Engineer: What is the target, and what are we starting from?

Analyst: The target is an ATP-binding protein from the Nitrospinae/Tectomicrobia group, and the sequence may be just one domain of it. The binder is a 63-residue minibinder. Structures and outcomes alike are computed from models of the interface, not measured by experiment.

Engineer: Here are the two sequences, target first.
Target sequence: MAGEECPRRFQIEVPSDPAFLRMVRTAVDTLCAVAGMDENGRCMIVLAVDEACANIIRHSYDGAPDKRIICEGRLEEDALSFVLRDFGKKVELSRIQPRELDEVRPGGLGVHFMRKVMDSVEFEDCGADGTCLTMRKRISVAREG
Starting binder sequence: MKYLAIVELVYPKKFEEEMEELAKKILEFIDELGYNDVDVYVSIKENENGEEEEVIEIRVKVR

Co-folded model of the target and the binder:
Amino acid sequence: MAGEECPRRFQIEVPSDPAFLRMVRTAVDTLCAVAGMDENGRCMIVLAVDEACANIIRHSYDGAPDKRIICEGRLEEDALSFVLRDFGKKVELSRIQPRELDEVRPGGLGVHFMRKVMDSVEFEDCGADGTCLTMRKRISVAREG
Amino acid sequence: MKYLAIVELVYPKKFEEEMEELAKKILEFIDELGYNDVDVYVSIKENENGEEEEVIEIRVKVR
């Protein structure tokens, strides 16, 4: 259907090296600002995406710094969405116990925090390409010029 | 893959200040990490609604 507005978006592919996560954080913050979010809301979403990247490094890549993380951010008419893709070892999501998801980690906030900030957090098997994490936040995009 | 990192930013042209500031921050960060072999491509295209979009691509080459 012609006529749909092209969403504002970024895509960033980086090594699984924590030193590169500032690029991701900065892009997320900018997209949230374009969406009209205040500083506190932007900070919370940045933290949620940052925790998702840390989870990939720790769990999919076992701390290896030379793998790939692809982060896509999209601002649609009424929602922000962030998709993180990794190519590491697969985790069977049906086998994850709630207790394991709630474990406190040094320097981390856990999946519980992501779910507090975002309206949805979904982990999916992206086929042969590992795990896809999709996070969505509904927003009001007022005053679109 | 010959690139260490790849960034693509696609925003309506009315947000060009925000997008260019983002690209500038990313380039500064790449420089701070010691990578200075970087290609930057900027283009303007129209979407199906006739709106102009700015596309910025940053590609960091492996040392």

Analyst: The site has two main parts: a target strand, R8 to P15, and a helix carrying A19, F20, R22, M23, T26, A27, T30 and V34. A short loop, E5 to P7, lies beside them. The binder's first strand runs along the target strand, with I6, E8 and V10 making backbone H-bonds to E13, Q11 and R9. The binder's first helix lies against the target helix through L22, I26, F29 and L33. The site is mostly greasy, but R8, R9 and R22 add positive charge.

Engineer: The first trial pairs K14E with F15D, in the loop after the binder's first strand. K14 sits near R8, a like charge, while forming a salt bridge with the target's E144. F15 packs against R8 and V34. True or false: the pair makes the binder a weaker binder of the target?

Analyst: False; it is predicted to become a stronger binder, by a plain margin. E14 and D15 both form salt bridges with R8, and the binder's E18 now packs against V34. The likely reason is charge: two acids suit an arginine better than a lysine does. The trial cannot divide the credit between them. Both substitutions carry forward into the baseline.

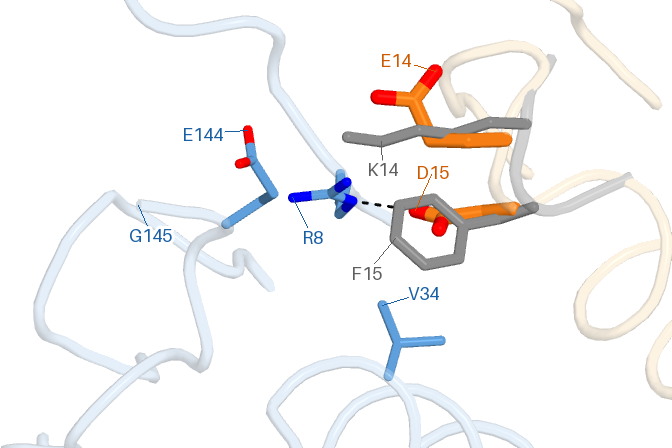
Close-up of K14E and F15D, with the old side chains gray, the new ones orange, and target residues R8, V34, E144 and G145 blue. Only one of the repeated predictions is pictured each time, with dashes for its possible hydrogen bonds; a bond that most other predictions lack is treated as absent in the text.

Engineer: Next, V7F with E51L. V7 is on the first strand and packs on I12; E51, on the third strand, has no steady target contact. Which direction does predicted binding move?

Analyst: No directional change is predicted, so the baseline stays. F7 reaches I12, V14 and M23, while L51 still touches nothing steadily. Phenylalanine's extra size buys contact, but apparently no net gain; the smaller valine may already fill this spot well enough.

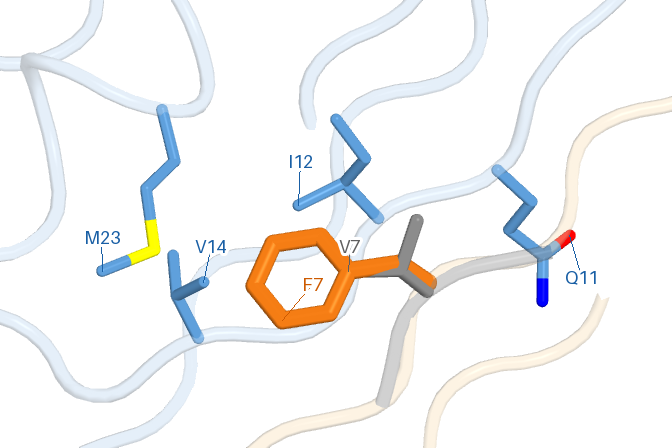
Close-up of V7F near target residues Q11, I12, V14 and M23.

Engineer: Now E8L and P12V. E8 pairs with Q11 through its backbone, and P12, in the loop, packs on R8. Does this make the predicted association less stable?

Analyst: No, its stability is expected to stay about the same, and the baseline is kept. L8 retains the backbone H-bond with Q11, and V12 packs on P7 as well as R8. Since position 8's listed contact comes from the backbone, its side chain probably matters less there.

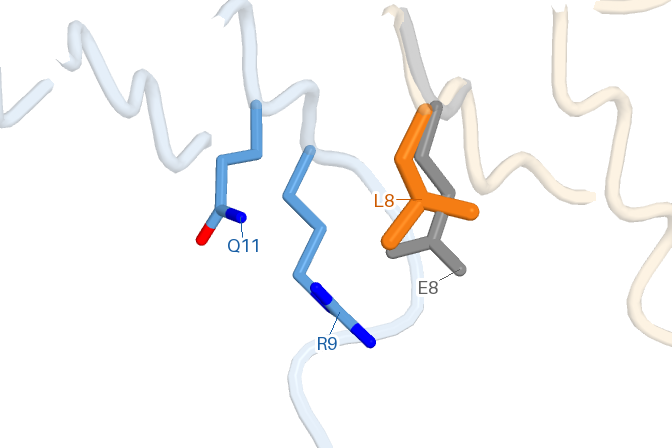
Close-up of E8L near target residues R9 and Q11.

Engineer: The next trial shrinks two side chains, A5G and F29L. A5 is on the first strand and packs on V14; F29 is on the helix and packs on R22, M23 and T26. Affinity-enhancing, affinity-reducing or affinity-neutral?

Analyst: Affinity-reducing, by a large predicted margin, so neither is kept. G5 has only a faint contact with E13, and L29 keeps R22 and M23 but loses T26. Lost greasy surface is a plausible cause, and glycine's flexibility may also hurt a strand. The two effects cannot be separated here.

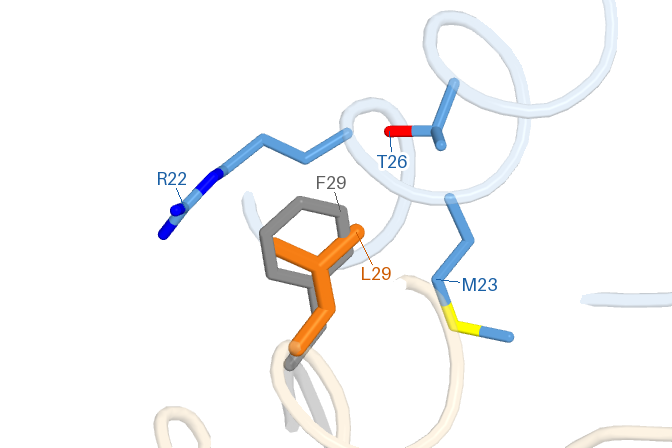
Close-up of F29L near target residues R22, M23 and T26.

Engineer: E51F and E53M go in together on the third strand. E51 still has no steady contact, and E53 packs on P7. True or false: they make the binder a weaker binder?

Analyst: False, but it isn't predicted to be stronger either; binding barely shifts and the baseline stands. F51 packs on E4 and C6, and M53 packs on C6 instead of P7. Added greasy contact at this loop seems to be worth little overall.

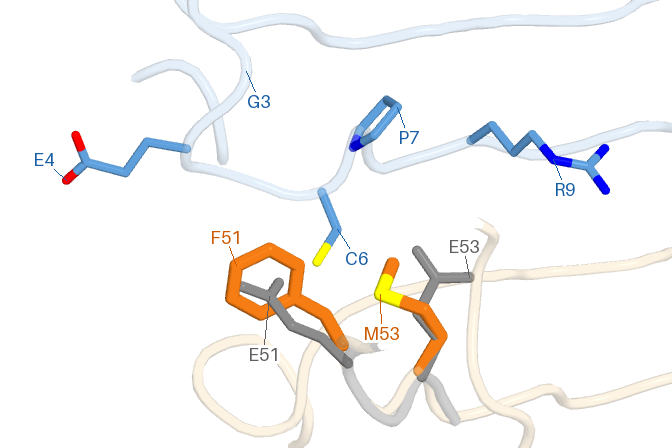
Close-up of E51F and E53M near target residues G3, E4, C6, P7 and R9.

Engineer: Back to the first strand, with L9M and Y11Q. L9 lightly touches R9 and F10, and Y11 lightly touches P7. Is the predicted change upward or downward?

Analyst: Downward: binding is expected to deteriorate, and the baseline is unchanged. M9 keeps the same light touches, while Q11 grazes C6 and R8. Elsewhere, E14 loses its salt bridge with R8, though E53 gains one with R9. The contacts don't settle the cause; swapping an aromatic ring for a polar amide at position 11 is one candidate.

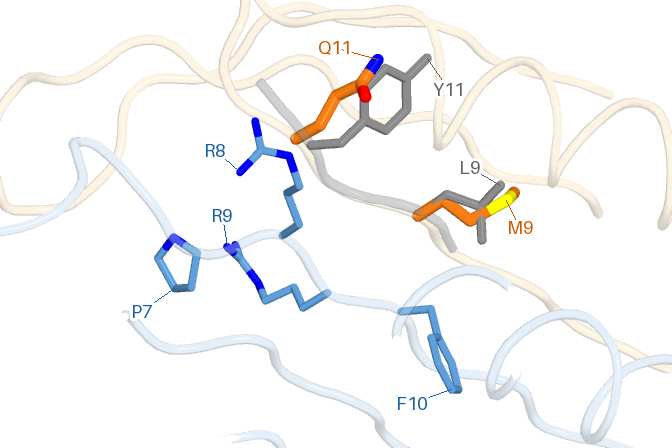
Close-up of L9M and Y11Q near target residues P7, R8, R9 and F10.

Engineer: Now A5R with L22N. A5 packs on V14, and L22, on the helix, packs on T26, A27 and T30. Does this pair make the association less stable?

Analyst: Yes, much less stable by prediction, and both are dropped. The model can't place either new side chain dependably, so there are no new contacts to describe. Putting a charged and a polar group where small or greasy ones sat is a likely problem, but the share of each is unknown.

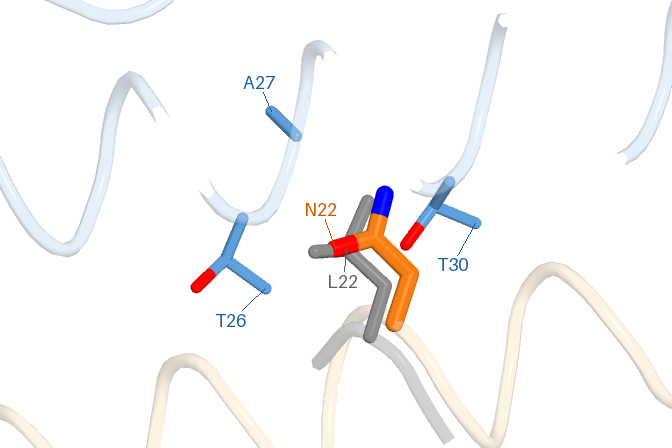
Close-up of L22N near target residues T26, A27 and T30.

Engineer: Position 22 comes up again as L22R, this time with E53Q. L22 has the same T26, A27 and T30 contacts, and E53 packs on P7. How would you categorise the pair?

Analyst: Affinity-reducing, again by a large predicted margin, so the baseline holds. R22 packs on T26 and T30 and forms a salt bridge with the target's D29, but it also lies near R42, a like charge. Q53's side chain makes an H-bond to the backbone of P7. The new polar contacts evidently don't compensate, perhaps because a long charged side chain fits poorly where leucine sat.

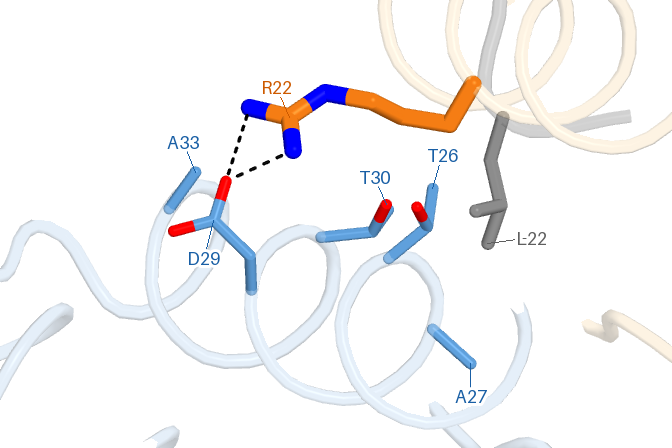
Close-up of L22R near target residues T26, A27, D29, T30 and A33.

Engineer: The next two enlarge strand residues: A5I, where A5 packs on V14, and Y11W, where Y11 lightly touches P7. True or false: this makes a weaker binder?

Analyst: False; predicted binding barely shifts, and the baseline remains. I5 packs on V14, F20 and M23, and W11 on R8, R9 and L31. E14 loses its salt bridge with R8, but E18 gains one. So position 5 seems to tolerate a larger greasy side chain, at least alongside Y11W, without an evident benefit.

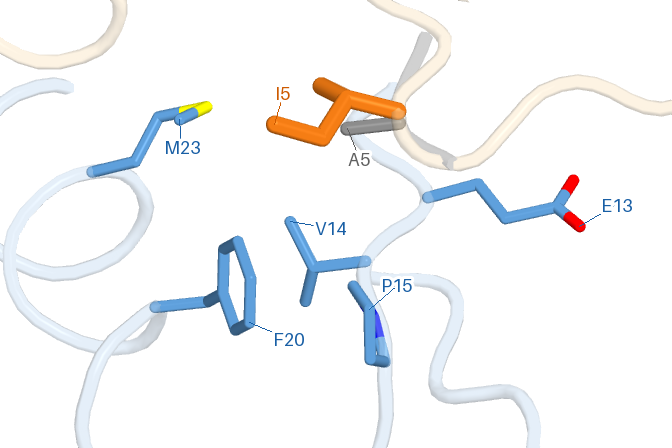
Close-up of A5I near target residues E13, V14, P15, F20 and M23.

Engineer: M1S and L4V are at the start of the binder. M1 has no steady contact, while L4 packs on P15 and F20. Which way does predicted binding go?

Analyst: Upward: binding is predicted to improve plainly, and both substitutions join K14E and F15D in the baseline. S1 still touches nothing steadily. V4 keeps P15 and F20, while A5 loses its packing on V14. The contacts don't explain the gain. Valine's branched shape generally suits strands, which may help, but M1S could contribute too.

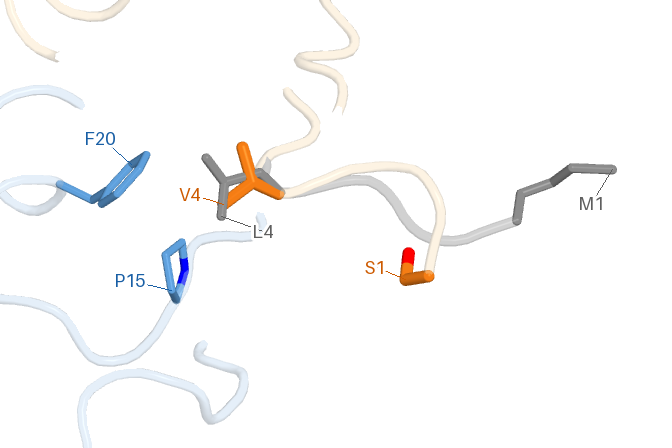
Close-up of M1S and L4V near target residues P15 and F20.

Engineer: From that baseline, I26M and E48D. I26 is on the helix and packs on M23; E48, in a loop, lightly touches E5. Is the association less stable?

Analyst: No, its predicted stability is about the same, so the baseline stays. M26 packs on M23 and A27, while D48 loses the light touch on E5. One greasy side chain replaces another at position 26, which probably explains the small effect.

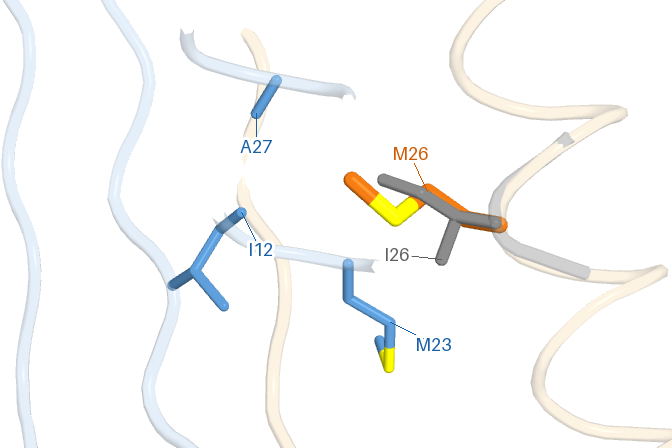
Close-up of I26M near target residues I12, M23 and A27.

Engineer: Two isoleucines next: E14I, replacing the acid that salt-bridges R8, and L33I, replacing a helix leucine that packs on F20. Enhancing, reducing or neutral?

Analyst: Affinity-reducing, plainly so by prediction, and neither is adopted. I14 has no steady target contact, and I33 still packs on F20. Losing the charge pairing with R8 is the more visible change, but L33I may share the blame.

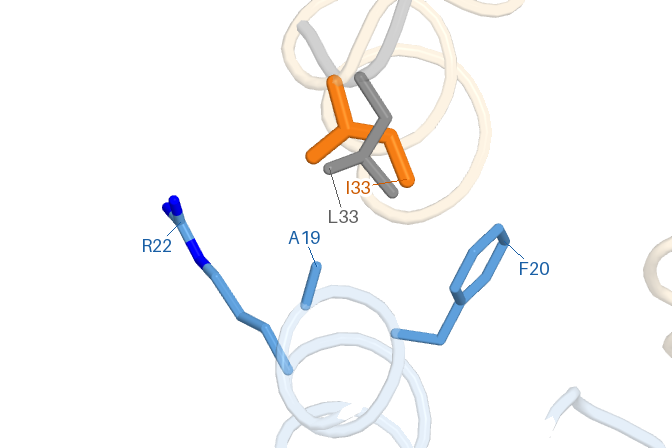
Close-up of L33I near target residues A19, F20 and R22.

Engineer: D15I tests the neighbouring acid, which packs on R8 and salt-bridges it. E48D returns alongside it, with E48 still lightly touching E5. True or false: the binder becomes weaker?

Analyst: False; predicted binding hardly moves, and the baseline is kept. I15 packs on R8 and V34, and D48 touches nothing steadily. Greasy contact with V34 may make up for the lost charge pairing, so an acid at position 15 looks useful but not essential.

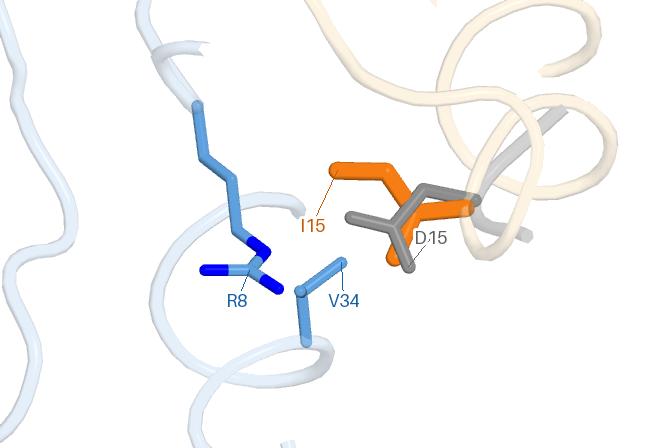
Close-up of D15I near target residues R8 and V34.

Engineer: M19E and E53S are next. M19, on the helix, lightly touches R9 and T30; E53 packs on P7. What direction is expected?

Analyst: No directional change is predicted, and the baseline stands. E19 has no steady contact, and S53 only grazes P7. Both positions seem to sit at the margins of the interface, where lost contact costs little.

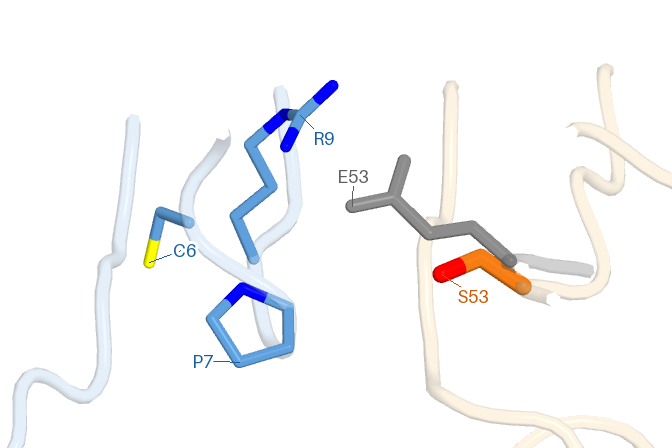
Close-up of E53S near target residues C6, P7 and R9.

Engineer: L22R is back with a different partner, E48L. L22 packs on T26, A27 and T30, and E48 lightly touches E5. Does this make the association less stable?

Analyst: Yes, by a large predicted margin, and the baseline is unchanged. R22 now packs only on T30, and L48 has no steady contact. K25 also loses T26, and E18 loses V34. With two different partners giving the same result, the arginine itself is the likely culprit.

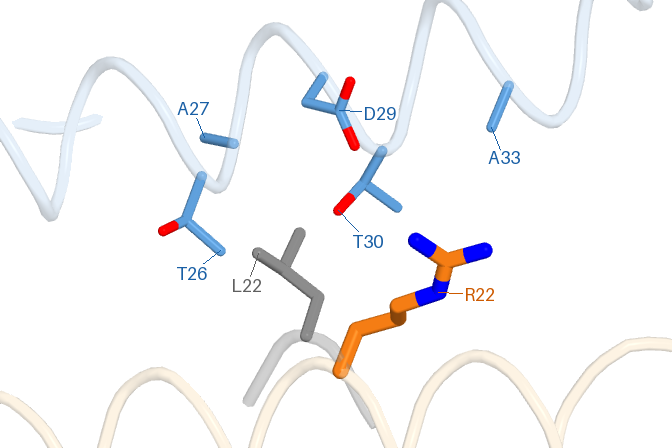
Close-up of L22R near target residues T26, A27, D29, T30 and A33.

Engineer: Now L33W and Y35M, at the end of the helix and just beyond it. Both L33 and Y35 pack on F20. How do you categorise them?

Analyst: Affinity-reducing, by a plain predicted margin, so neither is kept. W33 packs on A19, F20 and M23, and M35 still packs on F20. More contact does not bring better predicted binding here; tryptophan's bulk may be awkward to fit, though Y35M could also contribute.

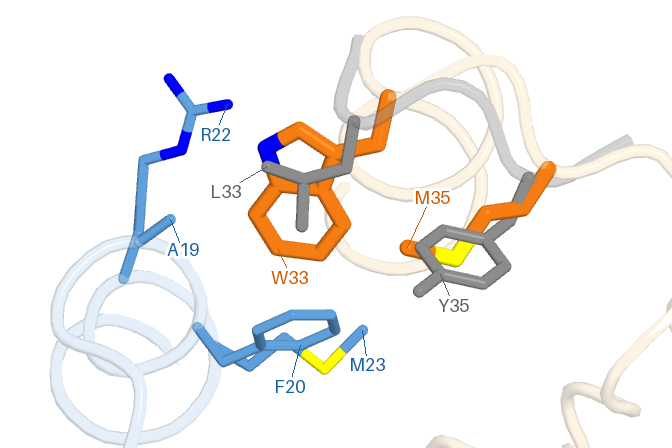
Close-up of L33W and Y35M near target residues A19, F20, R22 and M23.

Engineer: So which design ends up best?

Analyst: The baseline carrying K14E, F15D, M1S and L4V. It is predicted to bind far better than the starting design, though whether it really binds is unknown.
Final binder sequence: SKYVAIVELVYPKEDEEEMEELAKKILEFIDELGYNDVDVYVSIKENENGEEEEVIEIRVKVR

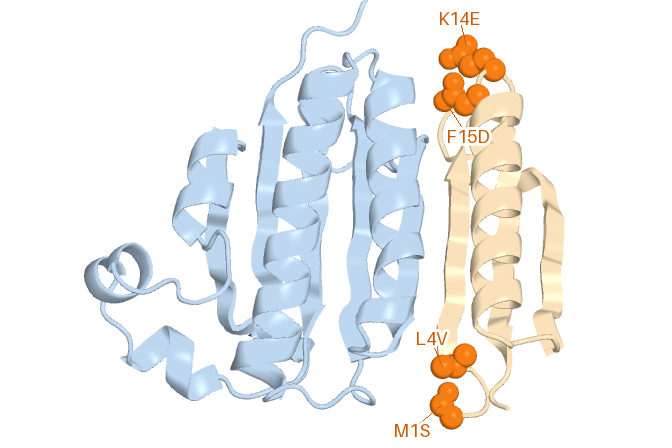
The whole final complex, with the target pale blue, the binder pale orange, and the side chains that differ from the start shown as orange spheres.

Engineer: What does this target want from a binder?

Analyst: The predictions favor a strand that pairs with R9, Q11 and E13 through its backbone, as V10, E8 and I6 do. Along it, position 4 wants a compact greasy side chain against P15 and F20, and valine is the choice carried forward. V7 suits I12, and a larger ring there brings no predicted gain. At position 5, alanine serves well and isoleucine is tolerated; glycine and arginine appear only in trials that fare far worse, each with a helix substitution that may share the blame.

On the helix, L22 is the clearest position to protect. It wants a greasy side chain against T26, A27 and T30, and every trial placing asparagine or arginine there is predicted to be far worse. I26 can become methionine without much change. F29 and L33 are best left alone, since the trials altering them fare worse, although their partners cloud the verdict.

Near R8, the predictions favor acids over the original lysine and phenylalanine. E14 looks worth keeping, while position 15 accepts either aspartate or isoleucine. Positions 48, 51 and 53 offer little leverage in these trials. Above all, the predictions favor keeping charged and polar side chains away from L22's greasy spot on the helix, and they give no support to choosing a bigger side chain just because it makes more contacts.